The binder covered a mostly helical surface of an endonuclease subunit, where the N-terminal helix lay beside the C-terminal helix and its short tail. Aliphatic side chains and tyrosines shared this surface with polar and charged residues.

Target sequence: MEINQLKTALMYKIKLNKKRAQALRAQIDSLETRIFNLQKTIIRVSPTPNLAESALKKLKTMRFDAQSLQRRLNSIEHEMDRQGVALLRLREISRGRMTQMTPEEVIVNSLILY

The starting design, a 71-residue minibinder that met the target with two helices: GMSPKAQIAVLEKQLKKLKFKLRVAEAEYETGAGDERETRRRIARLKRQILKKAVELVKVIVAAVKEEAAQ

Predicted structure:
Amino acid sequence: MEINQLKTALMYKIKLNKKRAQALRAQIDSLETRIFNLQKTIIRVSPTPNLAESALKKLKTMRFDAQSLQRRLNSIEHEMDRQGVALLRLREISRGRMTQMTPEEVIVNSLILY
Amino acid sequence: GMSPKAQIAVLEKQLKKLKFKLRVAEAEYETGAGDERETRRRIARLKRQILKKAVELVKVIVAAVKEEAAQ
Repeated sequence: MEINQLKTALMYKIKLNKKRAQALRAQIDSLETRIFNLQKTIIRVSPTPNLAESALKKLKTMRFDAQSLQRRLNSIEHEMDRQGVALLRLREISRGRMTQMTPEEVIVNSLILY
Repeated sequence: GMSPKAQIAVLEKQLKKLKFKLRVAEAEYETGAGDERETRRRIARLKRQILKKAVELVKVIVAAVKEEAAQ
């Protein structure tokens, strides 16, 4: 397997993951705005216990969803960091300066890190 | 036929499963659970399977990139 083919595959995965991270950040930002607005609503309806309780339950669900999205984003960012390291290692192998790991070992460790 | 993007997703899922099996087998070997020789052979087999699938994944990705560039 040629090192350039491995680099091409890693660059493709990083490009895809950047798009996924962008989409997740947009979803998180939107949800955080909705959470902020719901918090303001809770303050306004606090004298009405039934409405306040309903809004607090919705807020709890929205916060859980935001945490879930953040965990997915963190996972993707970690994957991209390891793929970037893999690209650097492939470059050093191409230069003959790094022999601890074969190109195949680099690709296995970077493409299946999930 | 299956699109290149769909093929990539399938291969990635298969690789995640194989990696999990490898981590379990390595933990069994390190803790001494089970037969040492049999666990060592299973680790070697899993590593070969993972490499084969990783090479296949690289080939599919490169083909997908070439297809996209031709458009």

All structures and binding outcomes here were predicted by a model, and none was measured in an assay. Every mutation was made in the binder, on the running best, which changed only when a design was superior to it.

With p.Tyr29Leu, the first design was about level with the start by the score. Neither the tyrosine nor the leucine, on the binder's first helix, kept up any contact with the target, which probably explained the indifference. The start remained the running best.

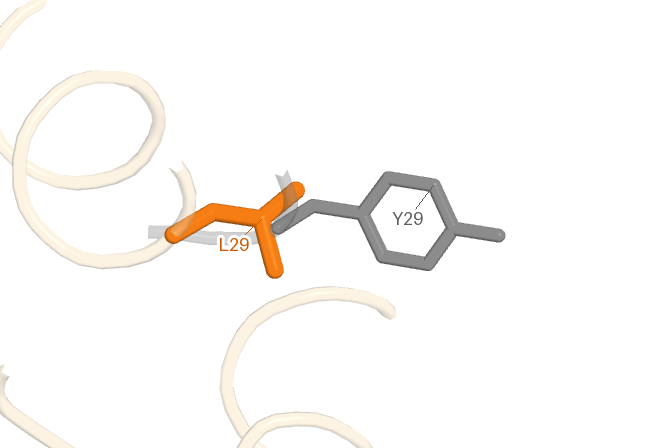
The binder's p.Tyr29Leu, old side chain gray and new one orange, with no target residue (blue in close-ups) near enough to be drawn. Each close-up shows one of several predicted models, with close polar atoms joined by dashes; the text goes by what most predictions agree on, which may be fewer bonds.

Combining p.Ile61Val and p.Val62Thr gave a design inferior by the score. On the second helix, Ile61 had rested against the target's Ala9 and Tyr12, and Val62 against its Gln5 and Thr8. The variant could not be placed reliably. Shortening one side chain and making its neighbour polar may have weakened a nonpolar patch, but their effects could not be separated.

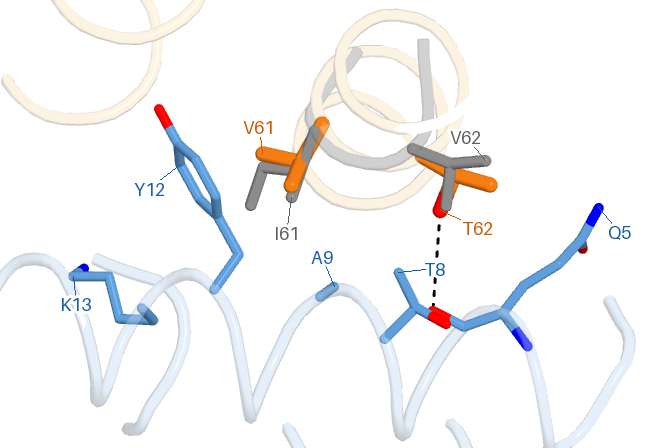
Mutations p.Ile61Val and p.Val62Thr with target Gln5, Thr8, Ala9, Tyr12 and Lys13.

The mutation p.Val62Arg left the score essentially unchanged. Arginine kept the contact with target Gln5 but gave up Thr8. Elsewhere, binder Ala64 and Glu68 engaged target Tyr12 as binder Ile8 left it, binder Val55 lost target Met1, and binder Lys5 approached the like charge of target Lys19. These gains and losses may have cancelled.

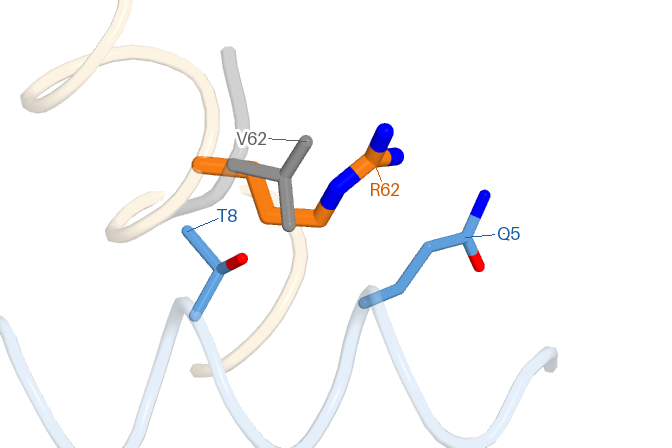
Mutation p.Val62Arg beside target Gln5 and Thr8.

A design carrying p.Ile50Met and p.Lys59Ser was comparable to the running best. Binder Ile50 had leaned on target Ile112, and binder Lys59 on target Met1. The methionine only grazed the target's Val108 and Ile112, and the serine hardly reached its Met1, suggesting that neither original contact contributed much.

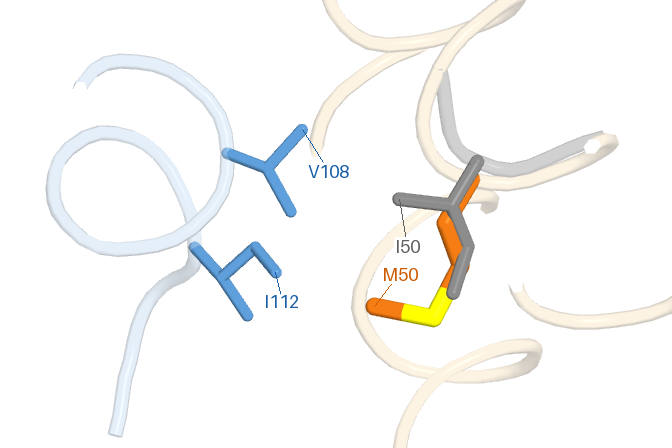
Mutation p.Ile50Met with target Val108 and Ile112.

Next came p.Lys16Arg, which was superior by the score and became the running best. On the first helix, the lysine had lain against the target's terminal Tyr114, whereas arginine lay against its Ile112. The positive charge was conserved, so the broad, flat guanidinium group may simply have fitted the target's tail better.

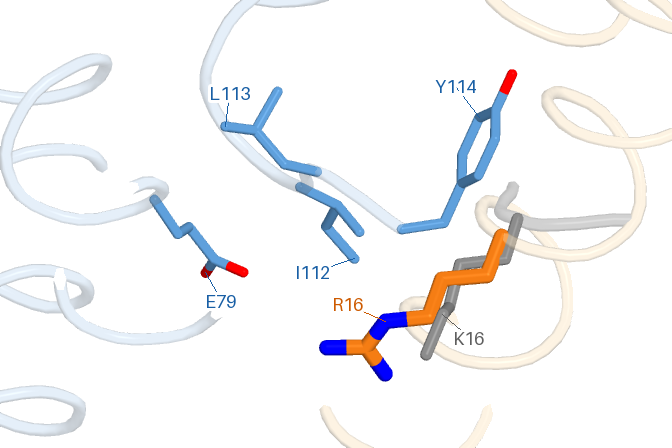
Mutation p.Lys16Arg with target Glu79, Ile112, Leu113 and Tyr114.

Together, p.Glu12Gln and p.Arg16Ile proved inferior by the score. Binder Glu12 had formed salt bridges with target Lys13 and Arg20 and touched Ile112; neutral glutamine instead hydrogen-bonded to the backbone of target Leu111. Isoleucine at 16 only brushed target Ile112, and binder Lys19 lost target Tyr114. Lost charge pairing and a looser hold on the tail were both plausible causes.

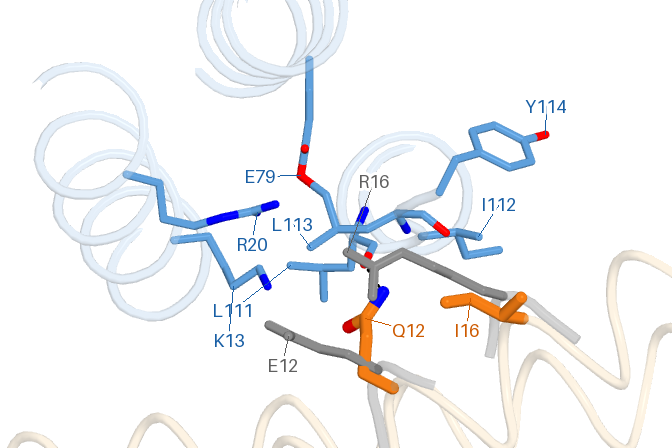
Mutations p.Glu12Gln and p.Arg16Ile with target Lys13, Arg20, Glu79 and Leu111 through Tyr114.

The pairing of p.Glu12His with p.Leu57Phe was inferior to the running best as well. No dependable arrangement of the complex emerged, so the new contacts were unknown. Histidine lacked the negative charge that had paired with target Lys13 and Arg20, while phenylalanine added bulk where leucine had met target Leu111. Either might have mattered.

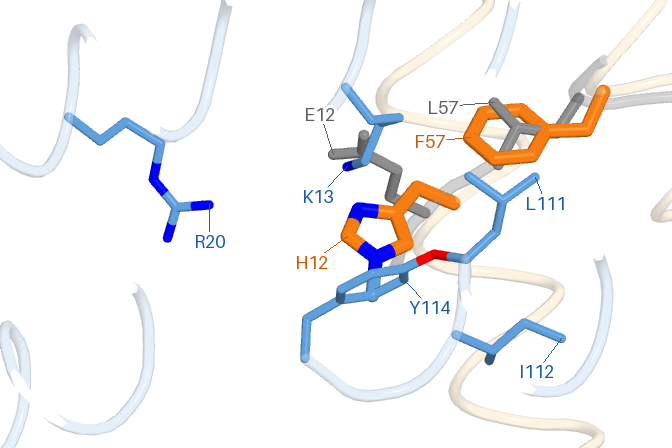
Mutations p.Glu12His and p.Leu57Phe with target Lys13, Arg20, Leu111, Ile112 and Tyr114.

With p.Val58Phe and p.Ile61Leu, the design was far superior by the score, and both mutations were carried forward. Valine at 58 had touched target Met1, Leu6 and Ala9; phenylalanine kept these and reached Leu10, Ile107 and Leu111, spanning both target helices. Leucine at 61 retained isoleucine's partners, target Ala9, Tyr12 and Lys13.

On the first helix, binder Ile8 gained target Leu16, and binder Glu12 and Leu15 gained target Leu113, while Leu15 left target Ile112 and binder Lys19 left target Tyr114. The ring's wider reach was conspicuous, but leucine's different branching could also have improved the fit, so neither mutation alone could take the credit.

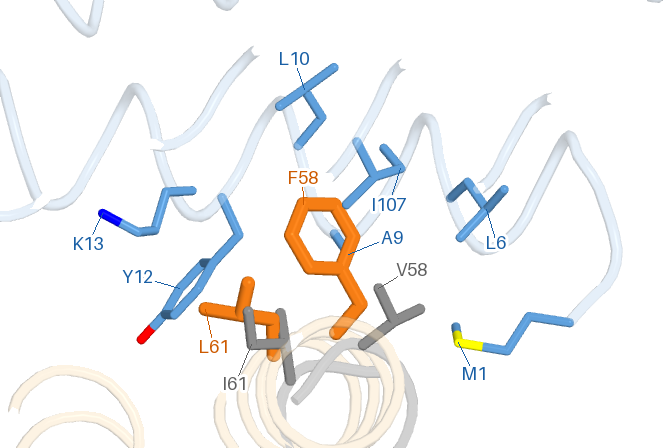
Mutations p.Val58Phe and p.Ile61Leu among target Met1, Leu6, Ala9, Leu10, Tyr12, Lys13 and Ile107.

Introducing p.Arg16Lys and p.Glu68Pro made the design far inferior by the score. Lysine preserved arginine's contacts with target Leu113 and Tyr114, including a hydrogen bond to the latter's backbone. Binder Glu68, however, had packed against and hydrogen-bonded to target Tyr12 and formed a salt bridge with target Lys15. Proline, which also tends to disrupt helices, did none of this and was the likelier cause, though the lysine may have contributed.

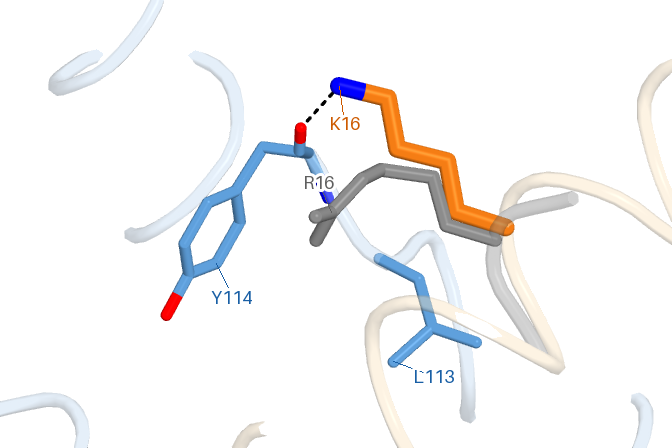
Mutation p.Arg16Lys beside target Leu113 and Tyr114.

The design with p.Lys19Arg and p.Leu57Met was inferior by a wide margin. Arginine kept lysine's hydrogen bond to the backbone of target Leu111 and added Ile112; methionine kept target Leu111 and added Lys13. Meanwhile, binder Arg16 lost its bond to the target's Tyr114 backbone, and binder Val62 lost target Ala9. These modest shifts did not readily explain so large a drop.

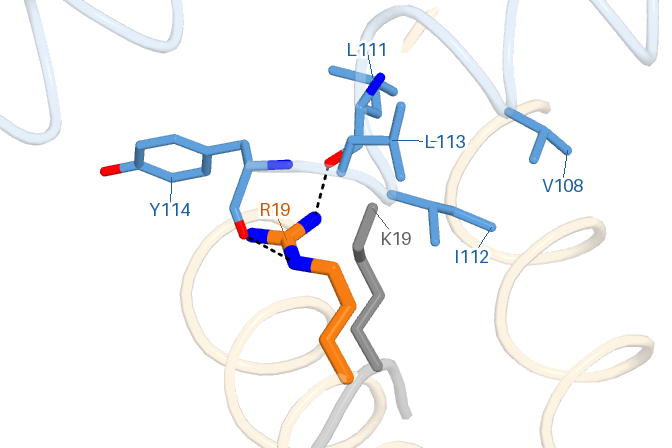
Mutation p.Lys19Arg with target Val108 and Leu111 through Tyr114.

On its own, p.Leu15Met was greatly inferior by the score. Leucine had sat against target Leu113, whereas methionine settled on Leu111. Binder Lys19 picked up target Ile112, but binder Arg16 again lost its hydrogen bond to target Tyr114. A branched leucine may have supported the target's tail in a way that flexible methionine could not.

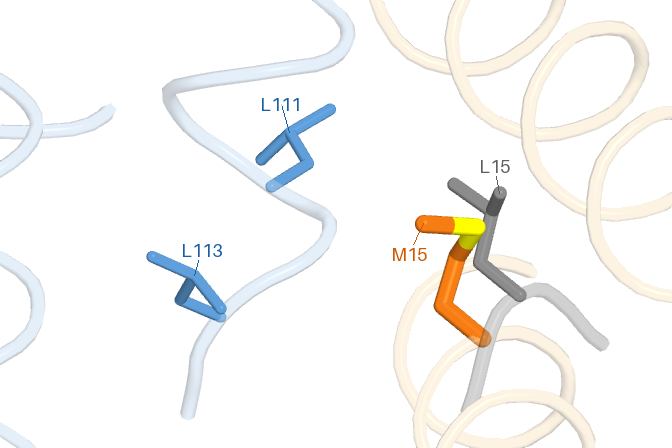
Mutation p.Leu15Met with target Leu111 and Leu113.

For p.Val55Asp, the result was far inferior to the running best. Valine had packed against target Met1, which aspartate scarcely reached. Contacts shifted elsewhere too, with binder Glu12 leaving target Leu113 and binder Arg16 losing its bond to target Tyr114. A carboxylate was probably poorly suited to a site beside a nonpolar methionine and near the target's acidic Glu104.

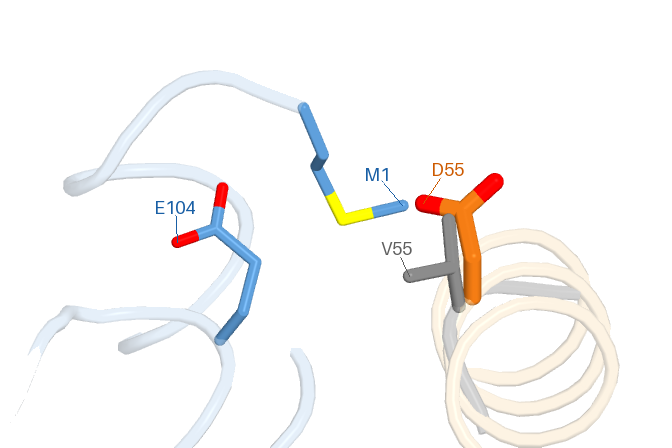
Mutation p.Val55Asp near target Met1 and Glu104.

After p.Val65Ala, the score stayed about where it was, and the running best was retained. Valine had touched target Thr8 and Tyr12, while the smaller alanine touched only the tyrosine. The threonine contact therefore appeared dispensable.

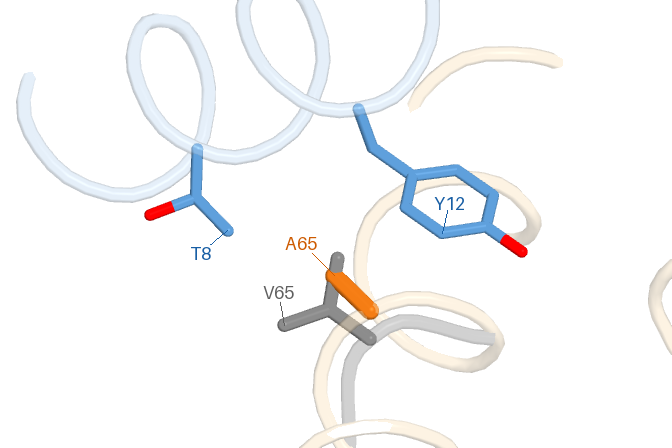
Mutation p.Val65Ala facing target Thr8 and Tyr12.

The mutations p.Ile8Val and p.Leu61Arg yielded a design far inferior by the score. Binder Ile8 had contacted target Leu16, and binder Leu61 had nestled among target Ala9, Tyr12 and Lys13. The model found no convincing placement for the variant. Forcing a long cation into that snug site, next to a lysine, was a likely problem, although the shorter valine could have added to it.

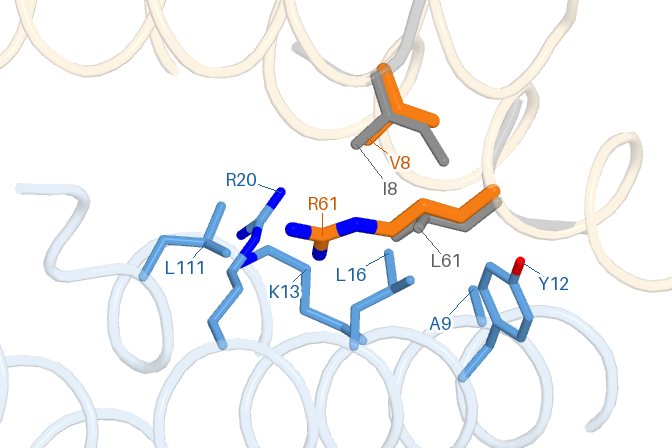
Mutations p.Leu61Arg and p.Ile8Val laid onto the earlier design's pose, with target Ala9, Tyr12, Lys13, Leu16, Arg20 and Leu111.

The design bearing p.Val65Ile was inferior by the score. Isoleucine touched target Thr8 and Tyr12 just as valine had, but binder Val62, one turn away, lost target Gln5 and Ala9. Since alanine had been tolerated here, the site seemed to have a size limit, beyond which the helix was nudged away.

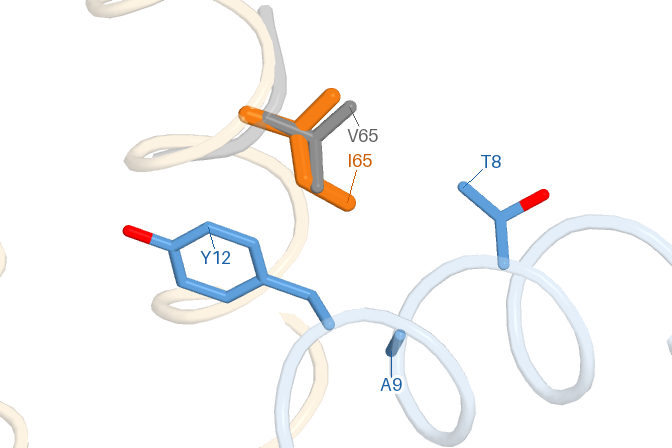
Mutation p.Val65Ile with target Thr8, Ala9 and Tyr12.

Making p.Lys5Leu together with p.Phe58Val produced a design superior by the score, and it became the running best. Binder Lys5 had sat close to the like charge of target Lys19; leucine removed that pairing and packed against target Leu16. Position 58 returned to valine, keeping target Met1, Leu6 and Ala9 but giving up Leu10, Ile107 and Leu111. Binder Glu12 and Leu15 moved from target Leu113 back to Ile112.

Trading repulsion for nonpolar packing was a plausible source of the gain, though it was not isolated. The ring at 58 was evidently unnecessary in this setting.

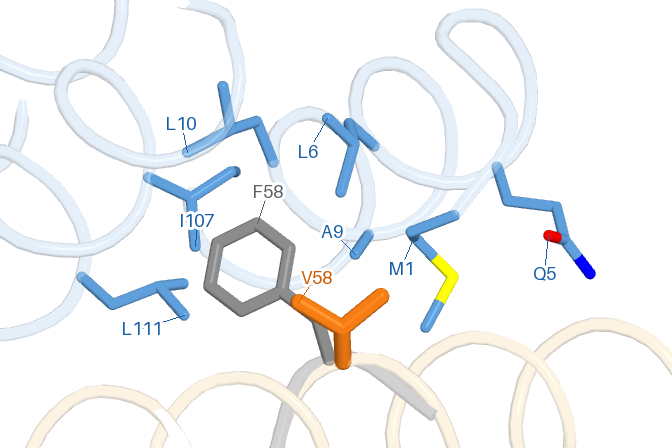
Mutation p.Phe58Val among target Met1, Gln5, Leu6, Ala9, Leu10, Ile107 and Leu111.

By the score, p.Ile50Tyr with p.Val58Ile was inferior. Binder Ile50 had only skimmed target Val108, whereas tyrosine packed against it and hydrogen-bonded to its backbone. Isoleucine at 58 gained target Ile107 and Leu111 but lost Ala9. Binder Leu51 also came away from target Glu104 and Val108, so the larger side chains may have displaced useful packing.

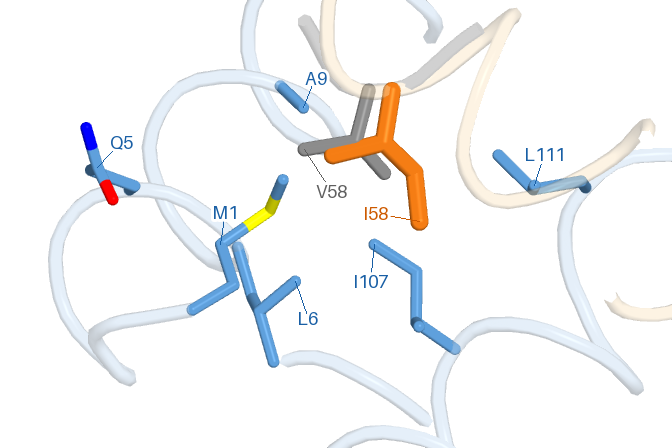
Mutation p.Val58Ile with target Met1, Gln5, Leu6, Ala9, Ile107 and Leu111.

A design combining p.Arg23Leu and p.Leu57Phe was on a par with the running best and was not kept. Leucine touched target Tyr114 as arginine had, and phenylalanine held target Leu111 while adding Lys13. Binder Val55 gained target Met1, and binder Leu5 lost target Leu16. This tolerance of phenylalanine hinted that histidine at 12 had been the greater liability earlier, although the backgrounds differed.

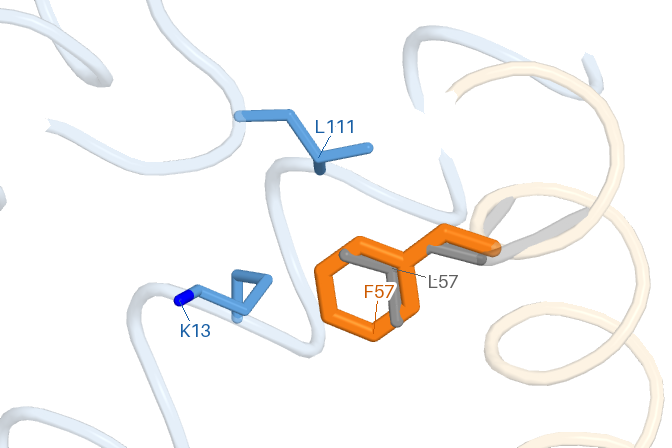
Mutation p.Leu57Phe beside target Lys13 and Leu111.

With p.Leu15Phe and p.Glu68Tyr, the design was far inferior by the score. Phenylalanine kept leucine's contact with target Ile112, but tyrosine made no lasting contact, forfeiting glutamate's hydrogen bond to target Tyr12 and salt bridge with target Lys15. Binder Leu51 also lost target Val108. The loss at 68 echoed the proline design, yet position 15 had itself been sensitive, so both mutations remained suspect.

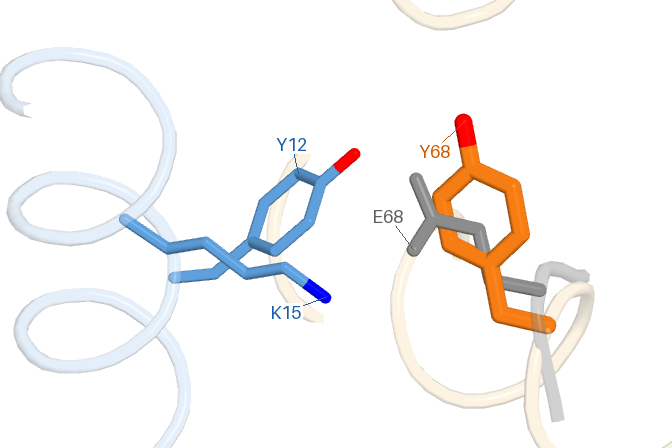
Mutation p.Glu68Tyr with target Tyr12 and Lys15.

The best design overall differed from the start by p.Lys5Leu, p.Lys16Arg and p.Ile61Leu. It was far superior to the start by the score, and its interface was predicted with confidence.

Its sequence: GMSPLAQIAVLEKQLRKLKFKLRVAEAEYETGAGDERETRRRIARLKRQILKKAVELVKVLVAAVKEEAAQ

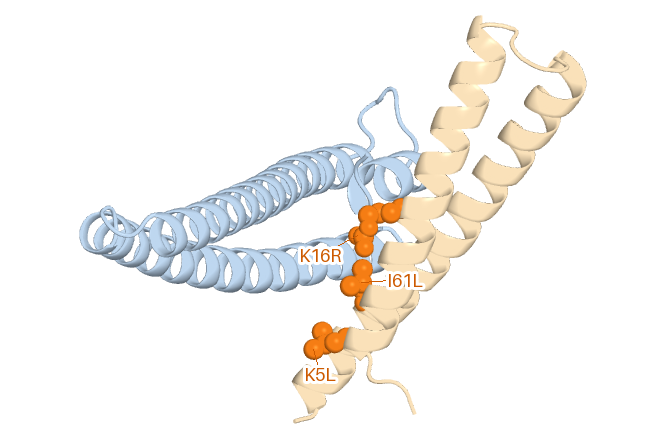
The whole final complex, with the target pale blue, the binder pale orange and the side chains that differ from the start as orange spheres.

The predictions favored a binder with a nonpolar face against the target's N-terminal helix: leucine at 61 on target Ala9, Tyr12 and Lys13, valine or phenylalanine at 58 on target Met1, Leu6 and Ala9, and leucine at 5 with isoleucine at 8 on target Leu16. Position 65 suited a small side chain, valine or alanine. Against the target's tail, single mutations supported leucine at 15 and arginine at 16. Glutamates at 12 and 68 complemented the target's Lys13, Arg20 and Lys15, although that evidence came from paired mutations.

The predictions disfavored aspartate at 55, methionine at 15 and isoleucine at 65. They also went against designs that removed either glutamate, put valine or arginine at 61, or combined arginine at 19 with methionine at 57 or tyrosine at 50 with isoleucine at 58. Added contacts alone were a poor guide to predicted binding, which seemed to depend on side chains matching the local shape and charge without dislodging their neighbours.